Mutations in a helical minibinder against a Paenibacillus DUF1963 protein

The surface covered by the binder, on a DUF1963 domain-containing protein from Paenibacillus, consisted mostly of loops, with helices along one side. It combined many acidic side chains with exposed backbone, a proline and several aromatic rings. All structures and binding outcomes described here came from computation, and none was measured.

Target sequence: MNETVESIEKIKSCLKRPAVVFEIGGFRPPEDPLAPWFGKVTVAAREEKWPTLADGTPMWALGQVNLSTLDCVPEALKDVAFLAIFFGPKHPQQEDPNGTNWLIRTYASLEELVPLEQMKTSSHLKPFPMRPGEPVEDYPVWDGGDIPEDISDLILRLEDEGKIEGYHDLIELHGGFKIGGHPCFIQPGTSVSESFEFVLQIDSTEKGNLMWGHDSGCAYFFRDPRTNEWCMTWDCY

Starting binder sequence: MSDERRRLAGAFEDELADLRERFFVARRAVKRDGSAAEELAELSEALQQNHSEMVELLTREERIIVYERARRRR

Folding the sequences together gives this model.
Amino acid sequence: MNETVESIEKIKSCLKRPAVVFEIGGFRPPEDPLAPWFGKVTVAAREEKWPTLADGTPMWALGQVNLSTLDCVPEALKDVAFLAIFFGPKHPQQEDPNGTNWLIRTYASLEELVPLEQMKTSSHLKPFPMRPGEPVEDYPVWDGGDIPEDISDLILRLEDEGKIEGYHDLIELHGGFKIGGHPCFIQPGTSVSESFEFVLQIDSTEKGNLMWGHDSGCAYFFRDPRTNEWCMTWDCY
Amino acid sequence: MSDERRRLAGAFEDELADLRERFFVARRAVKRDGSAAEELAELSEALQQNHSEMVELLTREERIIVYERARRRR
């Protein structure tokens, strides 16, 4: 067995994570109230109402995901059957906590979900049904903080010895509305505390009229498995 | 893209790639023994300043090219 081949296999085995990328629109919406949506949230717990900011301004529906239908789900979501995401109308700041300018609601069972009374909002998002693609093998960006030092040292050694062109020639990155895998950070230096595990990201989409930051960016959502707290950050081009 | 725009975008790409590499090295040093914490903070601010200048001076399409090309350098 070639030592270079063994090293590449070690690198990929250590770094790969399964991810599911959702297709947004382009098909007939199902009649299932629990179906995934971009730009729409149709269900909640019986006691829950449409979320508002502290001043009573209704938040925008960003999307909902039925995790019970996915072939793979990140470990940080193993206790979650369904989630709904709201934000705005103010663009979230980089360090805004959950429940301020953005909100994630999670549900352990689909049985607790009932139709959510809809509220008029200022949202300009265009709603689309979503459906999951086949799971993919996803990999981290070089400078996102998810590569262990011994693995990054091995990659650098292979590059210095001329055995590979570089890290990004070994692997494939995946963007989009993605659950699991690694955050596909746009800017170097984007990161969160190591206790938070990446869960999902939502790219800007012209189709859905969603933009993060100055221009086409991405929002990244993380969960701490010790506390079940959420955090988010975003970056842009 | 005109030759002038290409040179401007290339200058930003070069700076971004340099800052990314220095940030990567500094972050590893912080994790290893904490030795580069001040430098890491300075590089984080430099990356933010570089982005702010690109927003001012480049189009959206040019910034996408710069970030994607800088990423591919490693």

The binder had three helices and 74 residues, so every higher residue number below belongs to the target. Helix 1 faced the target's Trp142, Asp143, Glu149 and Asp153. Helix 2 lay over Gln187, Pro188 and His214, and helix 3 ran past Asp215, Tyr237 and His168. Each variant was compared with the parent, the best design up to that point, which remained in place unless a variant surpassed it.

The first variant changed arginine 20 to leucine in helix 1. Arg20 had formed a salt bridge with the target's Asp143 and rested against Pro188. The mutation seemed to diminish predicted affinity. Leu20 still reached the proline but could not pair with the aspartate, and smaller contacts came and went elsewhere. Loss of the charge pair was the likely cause, and Arg20 was retained.

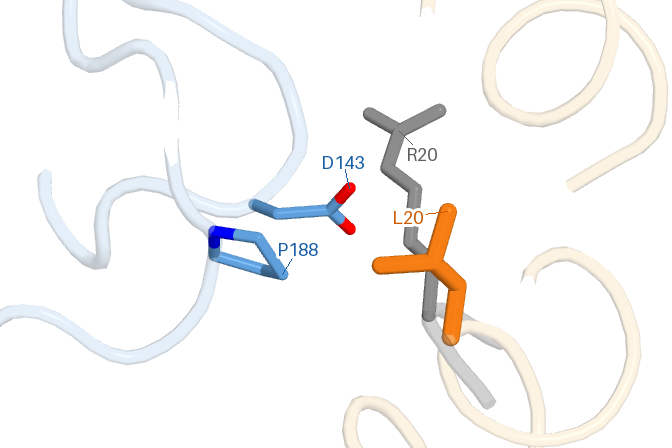
Arginine 20 to leucine beside Asp143 and Pro188, with the old side chain in gray, the new one in orange and target residues in blue. In every panel, a dashed line is a polar contact in that particular model; the discussion ignores those that don't recur across predictions.

Arginine 60 to phenylalanine and arginine 63 to glutamine were introduced together in helix 3. Arg60 had lain against the target's Asp215, while Arg63 had formed a salt bridge with it and met Tyr237 through both packing and a hydrogen bond to its backbone. The pair left the binder a much weaker one in the prediction, with no reliable placement on the target. Removing two positive charges beside an aspartate was a plausible cause, although the two effects could not be separated.

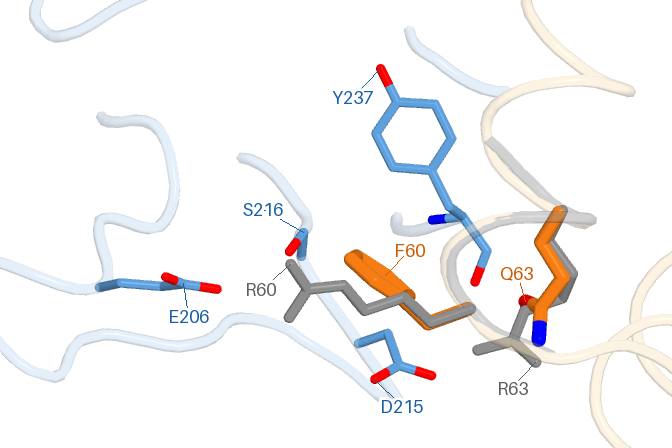
Arginine 60 to phenylalanine and arginine 63 to glutamine, laid onto the parent's pose near Glu206, Asp215, Ser216 and Tyr237.

Farther along helix 3, the next variant changed arginine 71 to tyrosine. Arg71 had lain along the target's His168 and Leu173, donated a hydrogen bond to the backbone of Phe185, and bonded to His168 through its own backbone. The model suggested that the mutation left affinity far lower than before, and it could not settle on a bound arrangement. A rigid, neutral ring was probably a poor substitute for a flexible, positively charged chain reaching toward the target backbone.

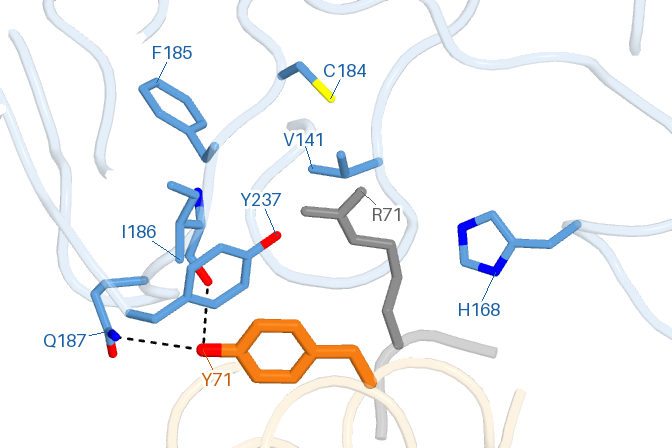
Arginine 71 to tyrosine, with target residues including His168, Phe185 and Ile186.

Arginine 63 to histidine was tested alone, at the position that had linked the target's Asp215 and Tyr237. It seemed to diminish predicted affinity sharply, and no dependable complex emerged. Histidine is shorter than arginine and mostly uncharged at neutral pH, so it probably could not maintain the salt bridge while reaching the tyrosine backbone. A change at this position was thus enough by itself to disrupt the modelled interface.

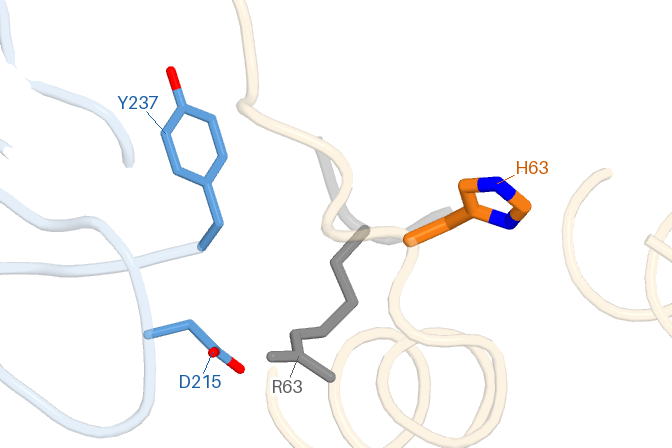
Arginine 63 to histidine, laid onto the parent's pose beside Asp215 and Tyr237.

Another variant combined phenylalanine 24 to tyrosine, in helix 1, with histidine 51 to serine, in helix 2. Phe24 had rested against the target's Trp142. His51 had contacted Gln187 and made hydrogen bonds to it and to the backbone of Tyr237. The mutations left a binder predicted to be much weaker, whose position was uncertain. Serine may have been too short to span these partners, or the added hydroxyl may have fitted poorly near the tryptophan; neither change was tested alone.

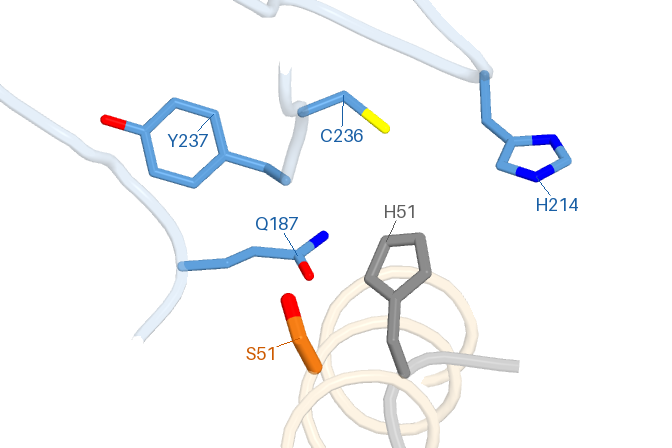
Histidine 51 to serine, laid onto the parent's pose near Gln187, His214, Cys236 and Tyr237.

Arginine 60 to tyrosine was paired with glutamate 68 to valine, both in helix 3. Arg60 had touched the target's Asp215, and Glu68 had made a hydrogen bond to Tyr237. The model suggested that affinity fell far below the parent's, and it gave no trustworthy pose. An aromatic ring may have suited the acidic surroundings of position 60 poorly, but valine also removed a hydrogen-bonding group and is less favorable in helices. The loss could not be assigned to either.

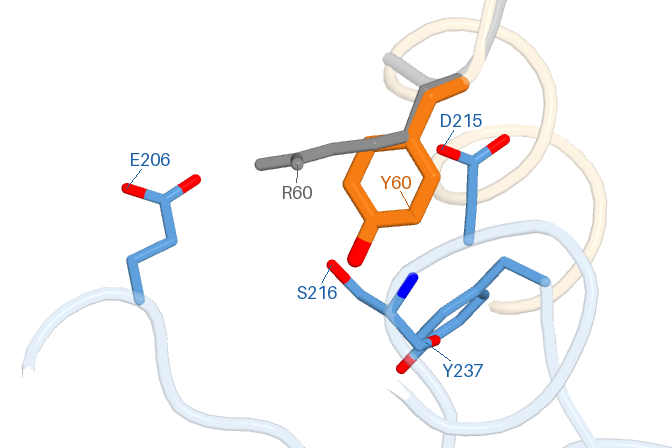
Arginine 60 to tyrosine, laid onto the parent's pose near Glu206, Asp215, Ser216 and Tyr237.

Arginine 63 to lysine again altered the residue that bridged the target's Asp215 and Tyr237. It seemed to leave predicted affinity intact. Lys63 reproduced both the salt bridge and the hydrogen bond to the tyrosine backbone. Set beside the histidine result, this implied that the site needed a long, positively charged side chain, though not specifically arginine. With no clear gain, the parent kept Arg63.

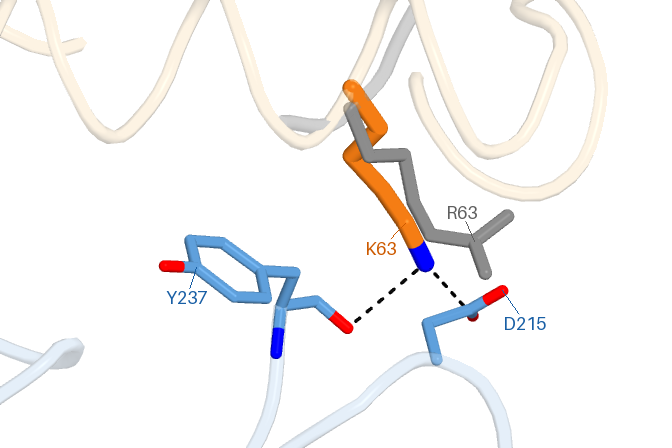
Arginine 63 to lysine beside Asp215 and Tyr237.

In helix 2, leucine 47 to isoleucine reshaped a side chain that had sat against the target's Pro188. The mutation left the binder a stronger one in the prediction, and this variant became the parent. Ile47 touched the same proline, while a hydrogen bond to Gln187 was lost from the binder's His51 and gained from its Tyr67. Branching closer to the backbone may have improved the nonpolar fit, but the contacts offered no firm explanation.

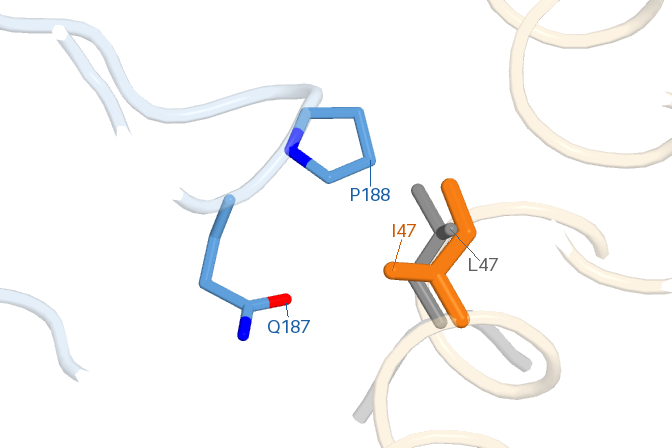
Leucine 47 to isoleucine beside Gln187 and Pro188.

Arginine 27 to serine and arginine 28 to glycine altered adjacent positions in helix 1. Arg27 had made a hydrogen bond to the backbone of the target's Asp143, and Arg28 had formed salt bridges with Glu149 and Asp153. The model suggested that the pair left affinity far lower than before, with no well-defined binding mode. Charge lost opposite an acidic patch probably contributed, and glycine may also have loosened the helix. The individual effects remained unknown.

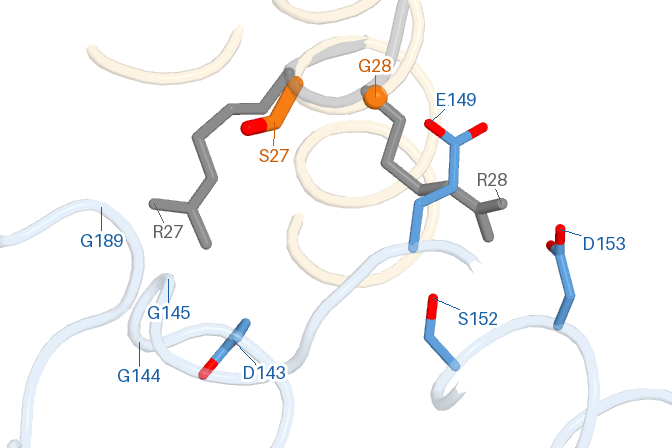
Arginine 27 to serine and arginine 28 to glycine, laid onto the parent's pose near residues including Asp143, Glu149 and Asp153.

Leucine 16 to proline, in helix 1, was combined with arginine 63 to glycine. Leu16 had only grazed the target's Pro188, whereas Arg63 had engaged Asp215 and Tyr237. Together they seemed to diminish predicted affinity greatly, and the binder could not be placed with confidence. Removing the charged side chain at position 63 might have sufficed, given the histidine result, but proline and glycine both also tend to destabilize helices.

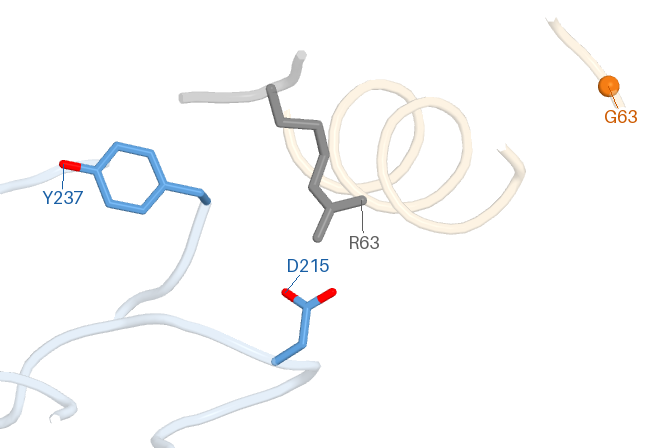
Arginine 63 to glycine, laid onto the parent's pose beside Asp215 and Tyr237.

Phenylalanine 23 to histidine changed a helix 1 ring that had lain against the target's Gly189. It left the binder a stronger one by prediction and was carried into the parent. His23 touched Pro188 and Asp143 and made a hydrogen bond to the aspartate, while the binder's Arg27 exchanged its bond to the Asp143 backbone for a salt bridge with Asp146. A polar ring may have suited this boundary between a proline and an acid, although the basis of the gain was not certain.

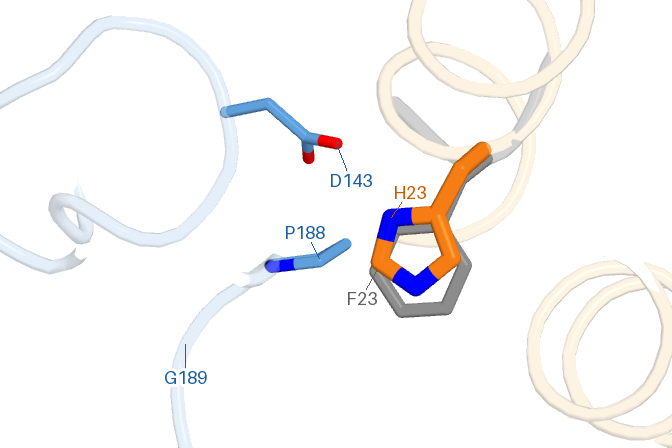
Phenylalanine 23 to histidine near Asp143, Pro188 and Gly189.

Arginine 71 to lysine replaced the side chain that had contacted the target's His168, Leu173 and Phe185 backbone. The model suggested that affinity stayed about where it was. Lys71 kept the hydrogen bond to Phe185 and leaned against Val141, while the binder's Arg72 took up contact with His168. Since tyrosine had been so costly here, a flexible, positive hydrogen-bond donor appeared to be the relevant feature. Arg71 remained in the parent.

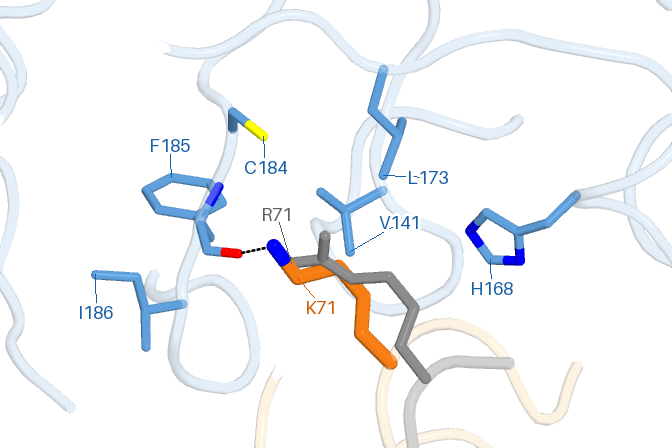
Arginine 71 to lysine, with target residues including Val141, His168, Leu173 and Phe185.

The next variant changed histidine 23 to arginine. His23 had touched the target's Pro188 and made a hydrogen bond to Asp143. The mutation seemed to diminish predicted affinity and was not kept. Arg23 formed a salt bridge with Asp143 and bonded to the Pro188 backbone, but the ring's packing was lost, and the binder's Arg27 turned from Asp146 to Asp143. With Arg20 also nearby, the arginines may have crowded around a single aspartate, so added positive charge was not automatically helpful.

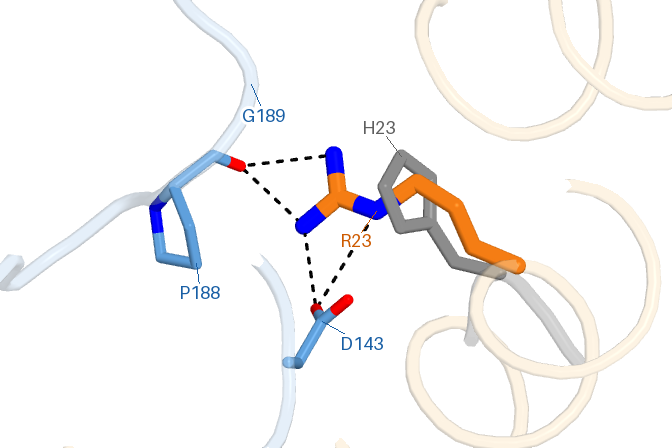
Histidine 23 to arginine near Asp143, Pro188 and Gly189.

Alanine 11 to valine affected a helix 1 position with no persistent target contact. It left an equally good binder in the prediction and was not adopted. Val11 also stayed clear of the target, which probably explained the neutral result, although a few distant contacts shifted.

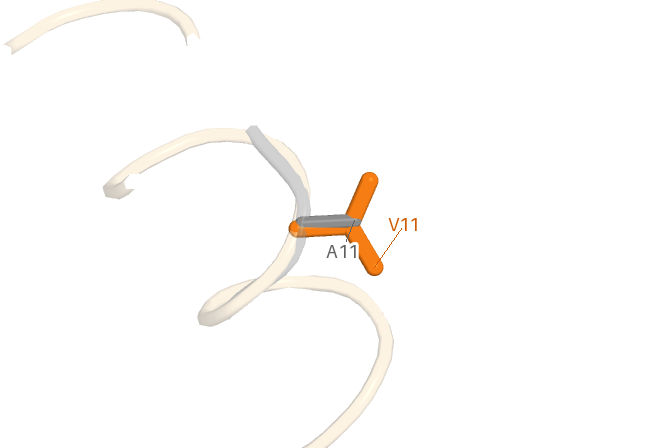
Alanine 11 to valine, with no target residue close enough to be drawn.

Arginine 7 to alanine was combined with histidine 23 to phenylalanine, the starting residue. Arg7 had lain outside the interface, while His23 had engaged the target's Asp143 and Pro188. The model suggested that the pair left affinity essentially unchanged, and the parent was retained. Ala7 made no steady contact, and Phe23 covered Pro188 and Gly189 without the hydrogen bond to Asp143. Either Ala7 offset a loss or the advantage of histidine was less secure than it had appeared. Both rings seemed acceptable at position 23.

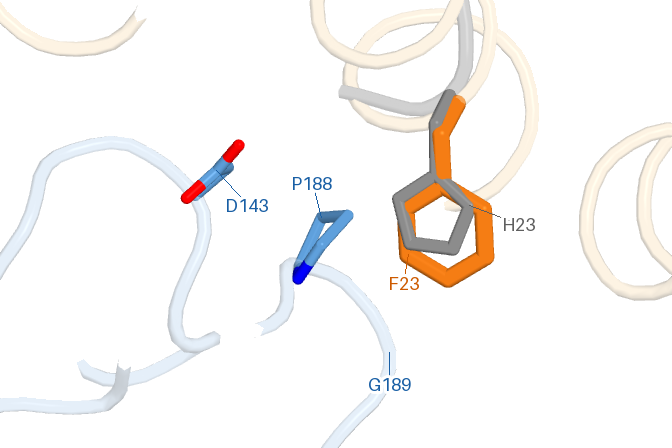
Histidine 23 to phenylalanine near Asp143, Pro188 and Gly189.

Aspartate 18 to asparagine, in helix 1, was paired with glutamine 49 to arginine, in helix 2. Neither original residue had contacted the target consistently. The mutations seemed to enhance predicted affinity, and both entered the parent. The new residues also lay outside the interface, so direct contacts did not account for the gain. Each made the binder more positive, which might have favored association with an acidic surface, but neither could be credited separately.

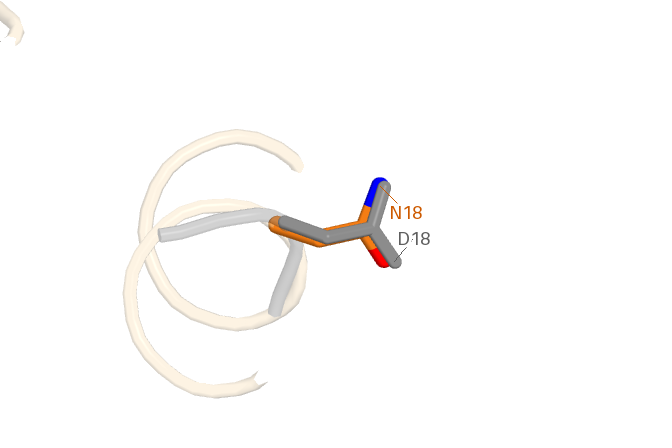
Aspartate 18 to asparagine, with no target residue close enough to be drawn.

Phenylalanine 24 to aspartate replaced a helix 1 ring that had rested against the target's Trp142 and Asp143. It left the binder a weaker one in the prediction and was not retained. Asp24 still touched Trp142 and made a hydrogen bond to it, but the binder's Arg20 lost its packing against Asp143 and its bonds to the backbones of Asp143 and Ile186. The new hydrogen bond probably could not repay the loss of aromatic surface and the placement of a negative charge near the target's aspartate.

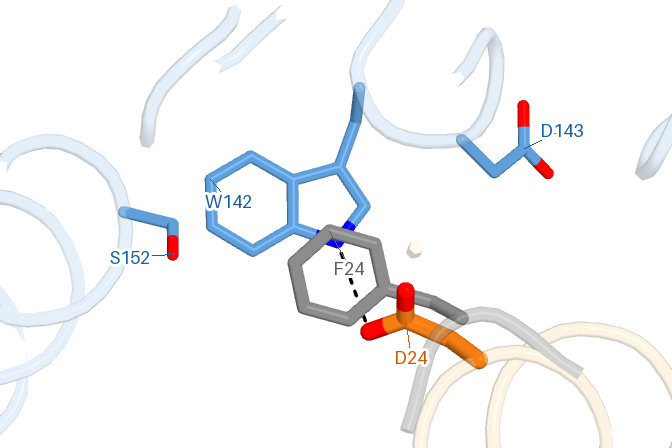
Phenylalanine 24 to aspartate near Trp142, Asp143 and Ser152.

The best design overall carried four mutations: aspartate 18 to asparagine, phenylalanine 23 to histidine, leucine 47 to isoleucine and glutamine 49 to arginine. It was predicted to bind far better than the starting design, and its interface was modelled with confidence.

Final binder sequence: MSDERRRLAGAFEDELANLRERHFVARRAVKRDGSAAEELAELSEAIQRNHSEMVELLTREERIIVYERARRRR

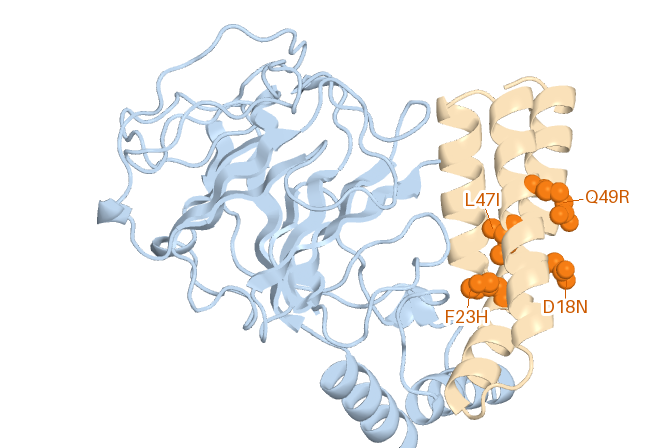
The whole final complex, with the target in pale blue, the binder in pale orange and the side chains that differ from the start as orange spheres.

Overall, the predictions favored long, positively charged side chains facing this target's acids and exposed backbone. The clearest cases were binder position 63, between Asp215 and Tyr237, and position 71, near His168 and Phe185, where either arginine or lysine served. Arginine was also preferred to leucine at position 20, opposite Asp143. The binder's Arg27, Arg28 and Arg60 paired with the target's Asp146, Glu149 and Asp153, and Glu206, respectively, while its His51 bonded to the backbones of Cys236 and Tyr237, although evidence for these positions came only from double mutations.

Among the charges, the predictions favored close packing: isoleucine at binder position 47 against Pro188, phenylalanine at 24 against Trp142, and a ring at 23, with histidine possibly the better choice. They disfavored shorter or neutral replacements for the interface arginines, an acid at 24 and a further arginine at 23, and every variant that put glycine or proline into a helix fared poorly. Added positive charge away from the interface may have helped, but that rested on one pair of mutations.